User: The target is a Flavobacteriaceae sensor of ECF-type sigma factor.

Target sequence: MQLKKITFGILLFAIFINTATAQRGYNNRIKTYKTAYITEALELTVKEAESFWPIYNAYEEEYRNIKVVKTRQLHKKIRDAGGVDNLSKSEAEAILNEFLEIDIKAAEVKEKLKKDLSGIISSKKMIKLFSAEQNFNKELLQRFRNRAGNPNKN

Starting binder: SEDVDKVYDILFKLIAKMEPVMKKNGMSQQKIENFFLLMIDEVDNDPKIFDKFLKAADSEKKALKVLVEVFKDYLPDNVIPALKKLIKTLPD

This is the structural model for those sequences.
């Protein structure tokens, strides 16, 4: 009867999103598929998965916020100014420093992931994690390019 | 759901139309793929972005307008006008 804490939390989150999706057309289909793909690729045991997924999910959210959201904000500042050539000297200095800090912080978040997973999964499984992410992305893009499969169909 | 299928179907169509234009305007294959992965991830995780695409899912023209509005800060400056030209060629 005991559900895994990670699996139970993912199921509750998915239930809430499905309810909102039924009313507003939202879902988390790709993330759910990625979760299953990584679990299988790393051959996570039940015990490993219970500790791994809260850590990995928190890492992914922080990494996205740093690399994607903050980079977007900087590009918007440049575009709103009318391009790089329209930035003042002090504005350009500040934006350049923010770009460099984004890269530093993104590396720190990845290092924290390694530390937090230490003692939960082996270094070999951590290396496999990076390969699994790349392989998942490749498969995802191939599915979008092929368009032969209807996502709605069984 | 049907709504989810509609959104991903229109994204499939946009990717097919956008990729040649992005290549012609100097984006490397890796940058193009990184952008598409970013777009898919944002649509899958942000209900506001998902809803914008759902409301536009019956028209490639409307959907590409949404895409440019939402994601223009992730695209090179020279690609934006090329995508706007593409929009003009799409059926309503």
């Amino acid at each position: 009867m005991q559900l895994k804490k990670i699996t139970f939390g993912i199921l509750l989150f998915a239930i809430f999103i499905n309810t909102a999706t039924a009313q507003r057309g939202y879902n988390n289909r790709i993330k759910t598929y990625k979760t299953a793909y990584i679990t299988e690729a790393l051959e996570l045991t039940v015990k490993e998965a219970e500790s791994f997924w809260p850590i990995y999910n928190a890492y992914e959210e922080e990494y996205r916020n740093i690399k994607v959201v903050k980079t977007r904000q900087l590009h918007k500042k440049i575009r709103d100014a009318g391009g790089v050539d329209n930035l003042s000297k002090s504005e350009a200095e500040a934006i350049l420093n923010e770009f460099l800090e984004i890269d530093i912080k993104a590396a720190e978040v990845k290092e924290k992931l390694k530390k937090d997973l230490s003692g939960i999964i082996s270094s070999k499984k951590m290396i496999k994690l990076f390969s699994a992410e790349q392989n998942f992305n490749k498969e995802l893009l191939q599915r979008f390019r092929n368009r032969a499969g209807n996502p709605n169909k069984n | 759901s049907e709504d989810v299928d509609k959104v991903y179907d229109i994204l499939f169509k946009l990717i097919a139309k956008m990729e040649p234009v992005m290549k012609k305007n100097g984006m490397s294959q890796q940058k193009i793929e990184n952008f598409f992965l970013l777009m898919i991830d944002e649509v899958d995780n942000d209900p506001k972005i998902f809803d914008k695409f759902l409301k536009a899912a019956d028209s490639e023209k409307k959907a590409l307008k949404v895409l440019v509005e939402v994601f223009k800060d992730y695209l090179p400056d020279n690609v934006i006008p090329a995508l706007k030209k593409l929009i003009k060629t799409l059926p309503d």

All structures and outcomes here are model predictions, untested by experiment. What does L37→F + F50→I do to the binder?

Advisor: The pair is predicted to be severely damaging. In the starting binder, L37 on helix 2 rests against target N137 and L141, and F50 on helix 3 lies against target G25 and Y26. The mutant cannot be placed reliably on the target, so its contacts offer no explanation, and neither substitution can be singled out.

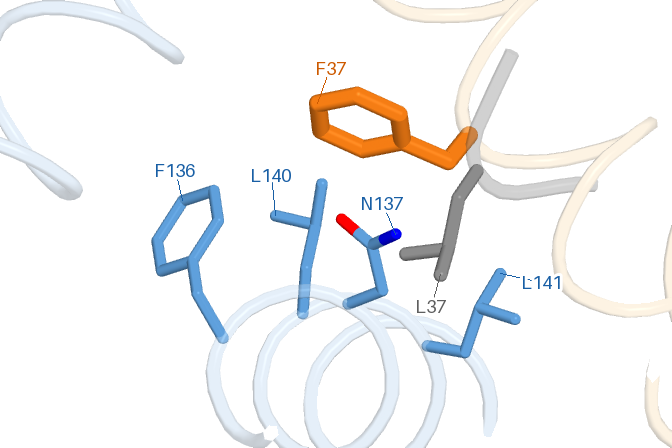
Binder L37→F near target F136, N137, L140 and L141, with the old side chain gray, the new one orange and target residues blue. These views use one predicted model apiece and draw its polar contacts as dashes; the discussion ignores those that don't recur across predictions.

User: What about D41→Y on the starting binder?

Advisor: This is predicted to improve binding greatly. D41, on helix 2, forms a salt bridge with target R64. Tyrosine trades that for packing against target I30 and L140 and a hydrogen bond to N137. The ring probably suits this spot because it covers nonpolar side chains while still offering a polar group. Elsewhere, binder L11 gains contact with target F144, and binder D44 loses a hydrogen bond to the target's K31 backbone. This becomes the best design so far.

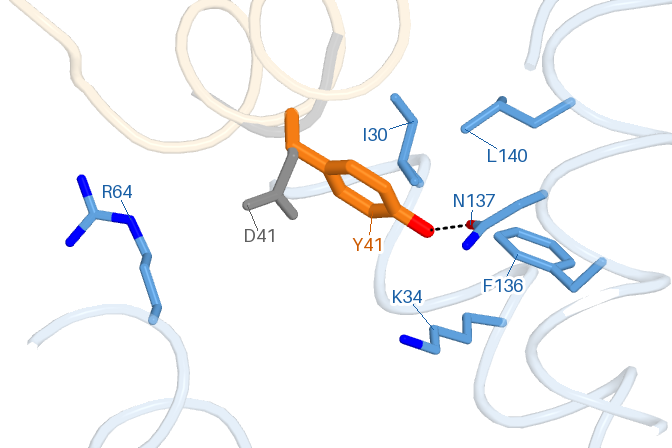
Binder D41→Y with target I30, R64, N137 and L140.

User: With Y41 in place, how does I40→Y fare?

Advisor: It is expected to be a weaker binder, so I40 stays. The isoleucine on helix 2 touches target L140 and F144, whereas tyrosine keeps only F144, and binder L11 loses its own contact with F144. A larger, more polar ring may fit poorly in this hydrophobic cluster.

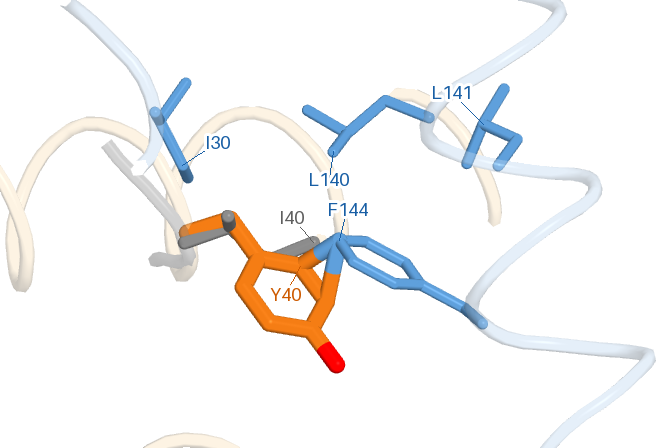
Binder I40→Y beside target I30, L140, L141 and F144.

User: And V4→Q?

Advisor: It is predicted to be tolerated, without a gain. V4 on helix 1 leans on target R29. Glutamine keeps that contact and adds hydrogen bonds to R29 and the target's N27 backbone. These may merely replace bonds to water, and V4 is retained.

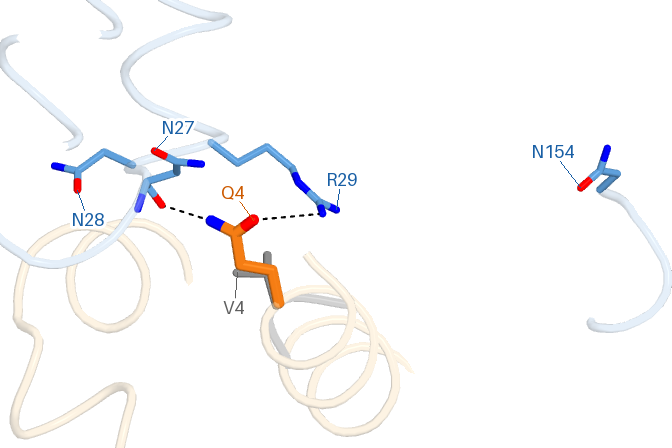
Binder V4→Q near target N27, N28 and R29.

User: What happens with F12→Y + D51→Y?

Advisor: Together they are predicted to impair binding severely, and both are dropped. F12 on helix 1 starts out against target F144 and R147, while D51 on helix 3 has no consistent partner. No dependable bound arrangement emerges for the mutant, leaving the cause unresolved.

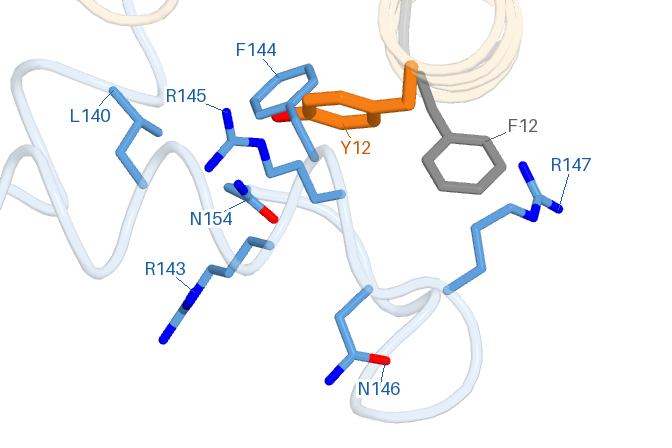
Binder F12→Y, laid onto the earlier design's pose, near target F144, R145 and R147.

User: How about D9→Y + N45→R?

Advisor: This pair is predicted to be advantageous, giving a new best design so far. On helix 1, position 9 exchanges a salt bridge with target R147 for packing against target N150 and P151. On helix 2, N45 only grazes target N28 and R64, while the longer arginine lies against R64 despite their shared positive charge. Binder D44 also regains its bond to the target's K31 backbone. This mutant alone cannot show which substitution matters.

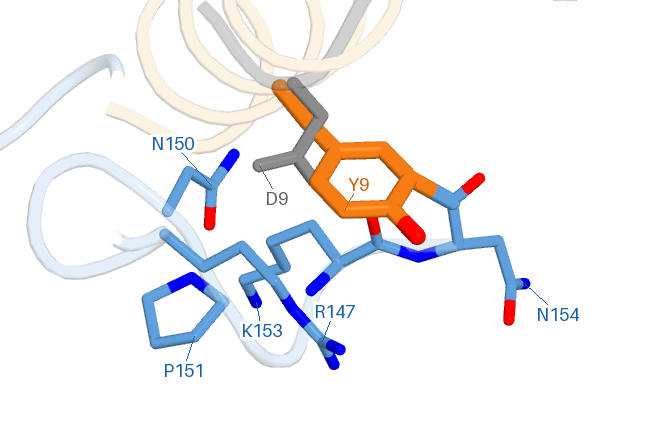
Binder D9→Y with target R147, N150 and P151.

User: What if Y9→D is made while R45 stays?

Advisor: The reversal is predicted to be harmless, with no benefit either. Aspartate gives up target N150 and P151 and restores the salt bridge with R147. The two options appear interchangeable, which suggests that R45 supplies most of the preceding gain. The best design so far keeps Y9.

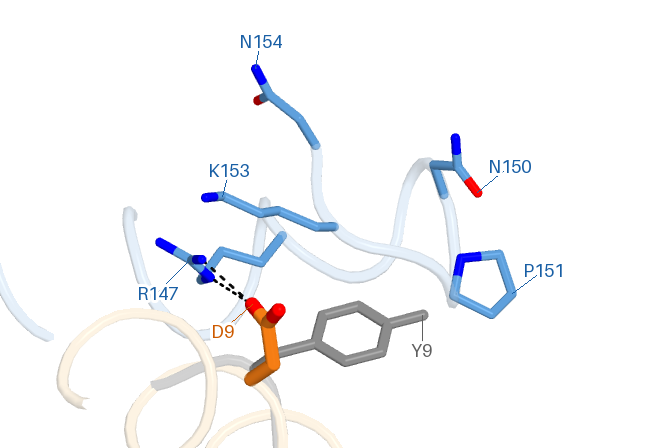
Binder Y9→D with target R147, N150 and P151.

User: What does R45→D + F50→T do?

Advisor: It is predicted to be harmful and is not kept. Binder R45 packs against target R64, but aspartate only brushes target N28 and K31, forming no salt bridge with R64 despite its opposite charge. Threonine loses the packing of binder F50 on target Y26 and scarcely reaches N27. Both replacements may be too short, though their effects cannot be separated.

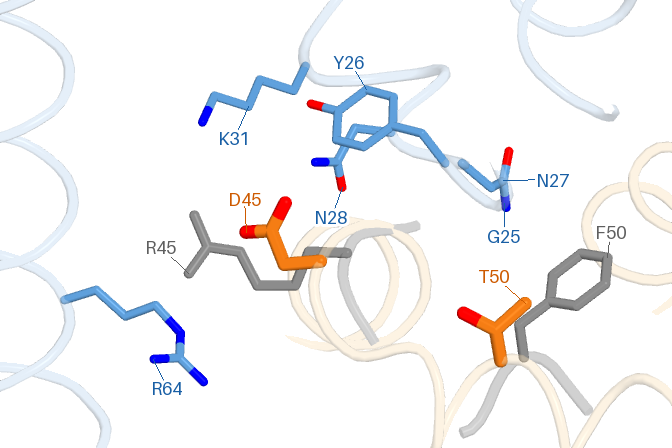
Binder R45→D + F50→T near target Y26, N27, N28, K31 and R64.

User: And L37→P?

Advisor: This mutant is expected to be a much weaker binder, so L37 remains. Leucine touches target N137, and proline touches both N137 and L141, so local contacts do not explain the drop. Proline lacks a backbone amide hydrogen and probably distorts helix 2. Consistent with that, two residues on this helix lose interactions: E33 its packing on target R145, and D44 its bond to the target's K31 backbone.

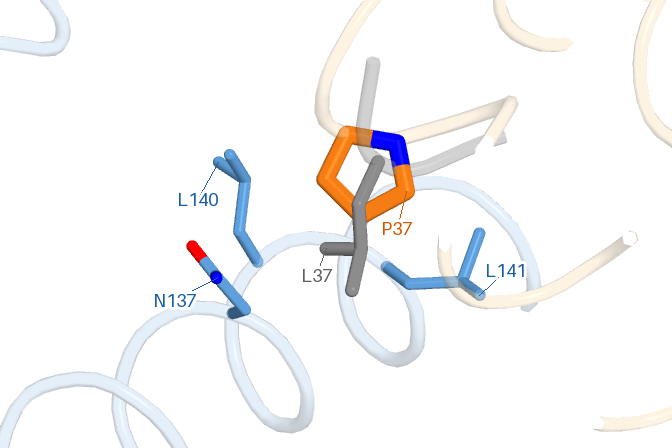
Binder L37→P beside target N137, L140 and L141.

User: How does F50→M compare?

Advisor: Predicted binding is essentially unchanged. Phenylalanine rests on target Y26, which methionine only skims. Elsewhere, small shifts go both ways: binder L37 gains contact with target L141, for example, while binder F36 loses it. Close aromatic packing at position 50 seems dispensable, but without a gain F50 stays.

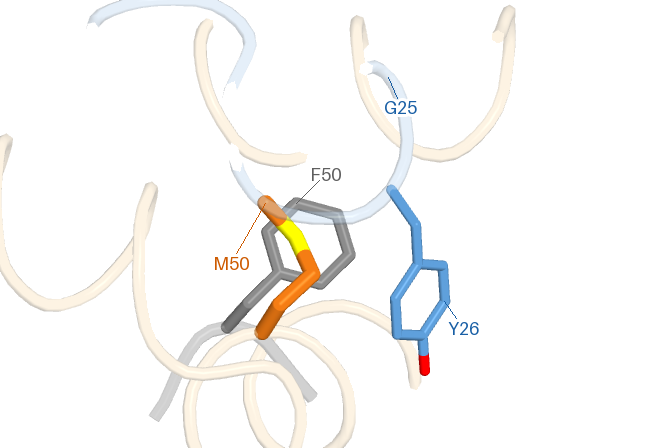
Binder F50→M near target G25 and Y26.

User: What about I15→M?

Advisor: It is predicted to be tolerated, with no advantage, and is not carried forward. Both side chains reach from helix 1 to target F144, suggesting that either a branched or a flexible hydrophobic residue can serve here.

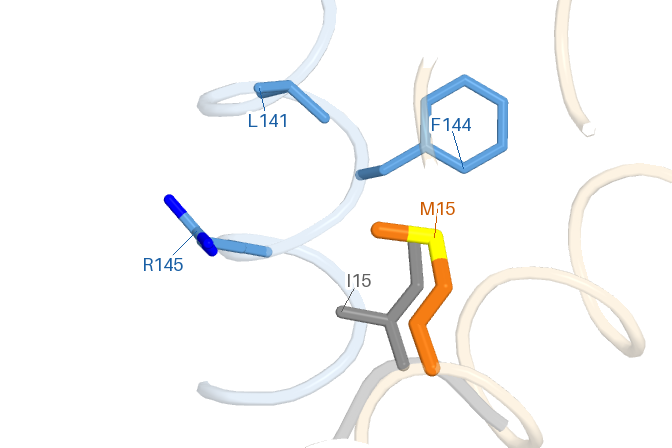
Binder I15→M with target L141, F144 and R145.

User: What comes of V4→I + L37→H?

Advisor: The combination is predicted to be very harmful and is set aside. Binder V4 touches target Y26 and R29 in the best design so far, and isoleucine keeps only R29. Histidine retains leucine's contact with target N137, adding a hydrogen bond to its backbone and packing on L141. The contacts do not account for so large a loss. Burying a polar ring may be costly, and the other mutants lacking L37 also fare badly, but I4 could contribute.

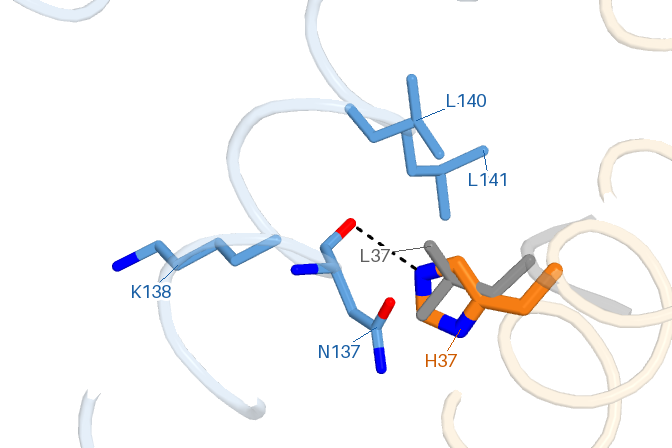
Binder L37→H near target N137, K138, L140 and L141.

User: And F12→A + Y74→D?

Advisor: This is expected to be a stronger binder and becomes the best design so far. Just before the change, binder F12 lies against target R145, N146 and R147, whereas the small alanine sits against F144, R147 and A148. On helix 4, Y74 packs against target V68 and R72, and aspartate loses V68 but adds a salt bridge with R72.

Further salt bridges appear from binder D5 to target R147 and from binder E42 to target R72, although binder D44 loses its bond to the target's K31 backbone. Better charge pairing and less bulk could both help, but neither substitution is tested alone.

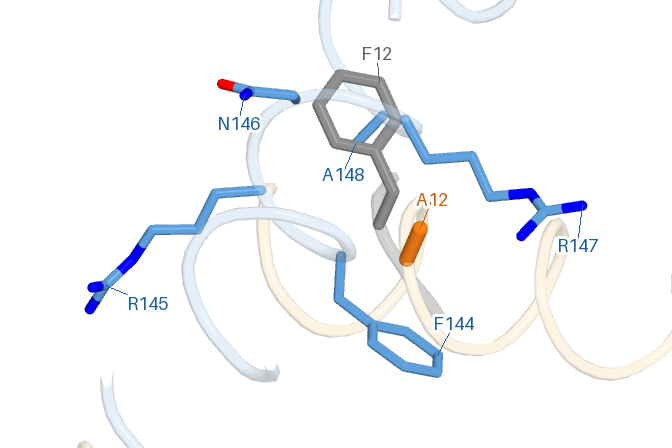
Binder F12→A with target F144, R145, N146, R147 and A148.

User: What is the effect of Q29→K + E33→N?

Advisor: These helix 2 substitutions are predicted to be harmless but no better, and are not kept. Position 29 hardly reaches target R145 with either side chain. At position 33, a hydrogen bond replaces the salt bridge to R145 while contact with target L141 persists, so a neutral polar partner may suffice.

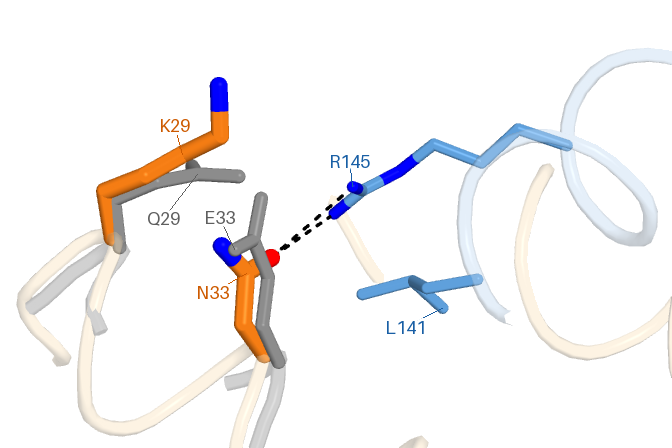
Binder Q29→K + E33→N near target L141 and R145.

User: How does Y8→F + Y9→D fare?

Advisor: The pair is predicted to be neutral, leaving the best design so far unchanged. On helix 1, phenylalanine keeps Y8's contacts with target I30, F144 and R147 and swaps F16 for R29, suggesting that the ring matters more than its hydroxyl. Binder Y9 now only grazes target R147, and aspartate forms a salt bridge there without an overall gain.

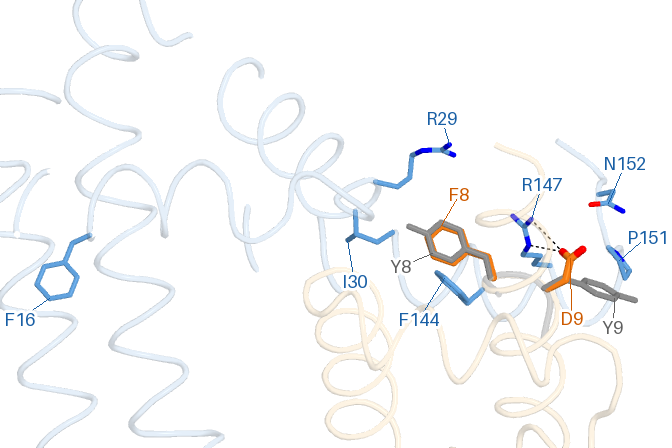
Binder Y8→F + Y9→D with target F16, R29, I30, F144 and R147.

User: Which design is best overall, and what does this target want?

Advisor: The best carries D9→Y + F12→A + D41→Y + N45→R + Y74→D. It is predicted to bind far better than the start, with a confidently modelled interface.

Its sequence: SEDVDKVYYILAKLIAKMEPVMKKNGMSQQKIENFFLLMIYEVDRDPKIFDKFLKAADSEKKALKVLVEVFKDDLPDNVIPALKKLIKTLPD

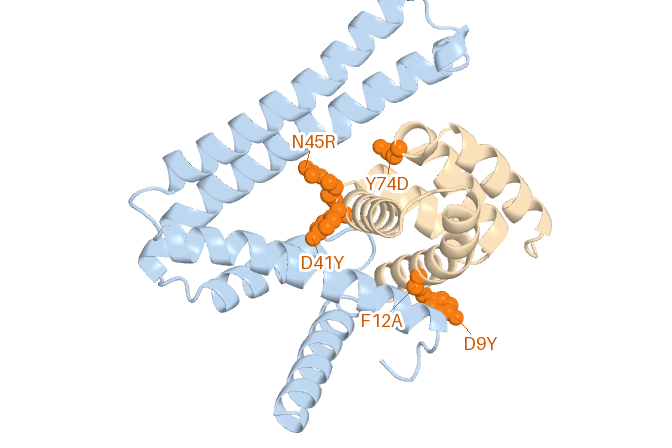
The final complex, with the target pale blue, the binder pale orange and side chains that differ from the start as orange spheres.

The predictions favor hydrophobic coverage of target I30, L140, L141 and F144 by binder helices 1 and 2. The clearest gain is Y41, which combines packing with a hydrogen bond to target N137. Around it, they favor L37, I40, an aromatic ring at 8 and a hydrophobic side chain at 15, while binder D44 holds the target backbone at R29 and I30.

They also favor a long arginine at binder position 45, which in this design packs against target R64 and pairs with target E61, and a small A12 together with an acidic D74. Binder D5, E19, E42 and D73 likewise meet target arginines. Binder positions 9, 29, 33 and 50 allow some variation.

The predictions argue against tyrosine at 40, proline at 37 and the pairs F12→Y + D51→Y and R45→D + F50→T. Rings at 37 also look unfavorable, though they appear only alongside other substitutions. An added hydrogen bond or salt bridge does not by itself ensure stronger predicted binding.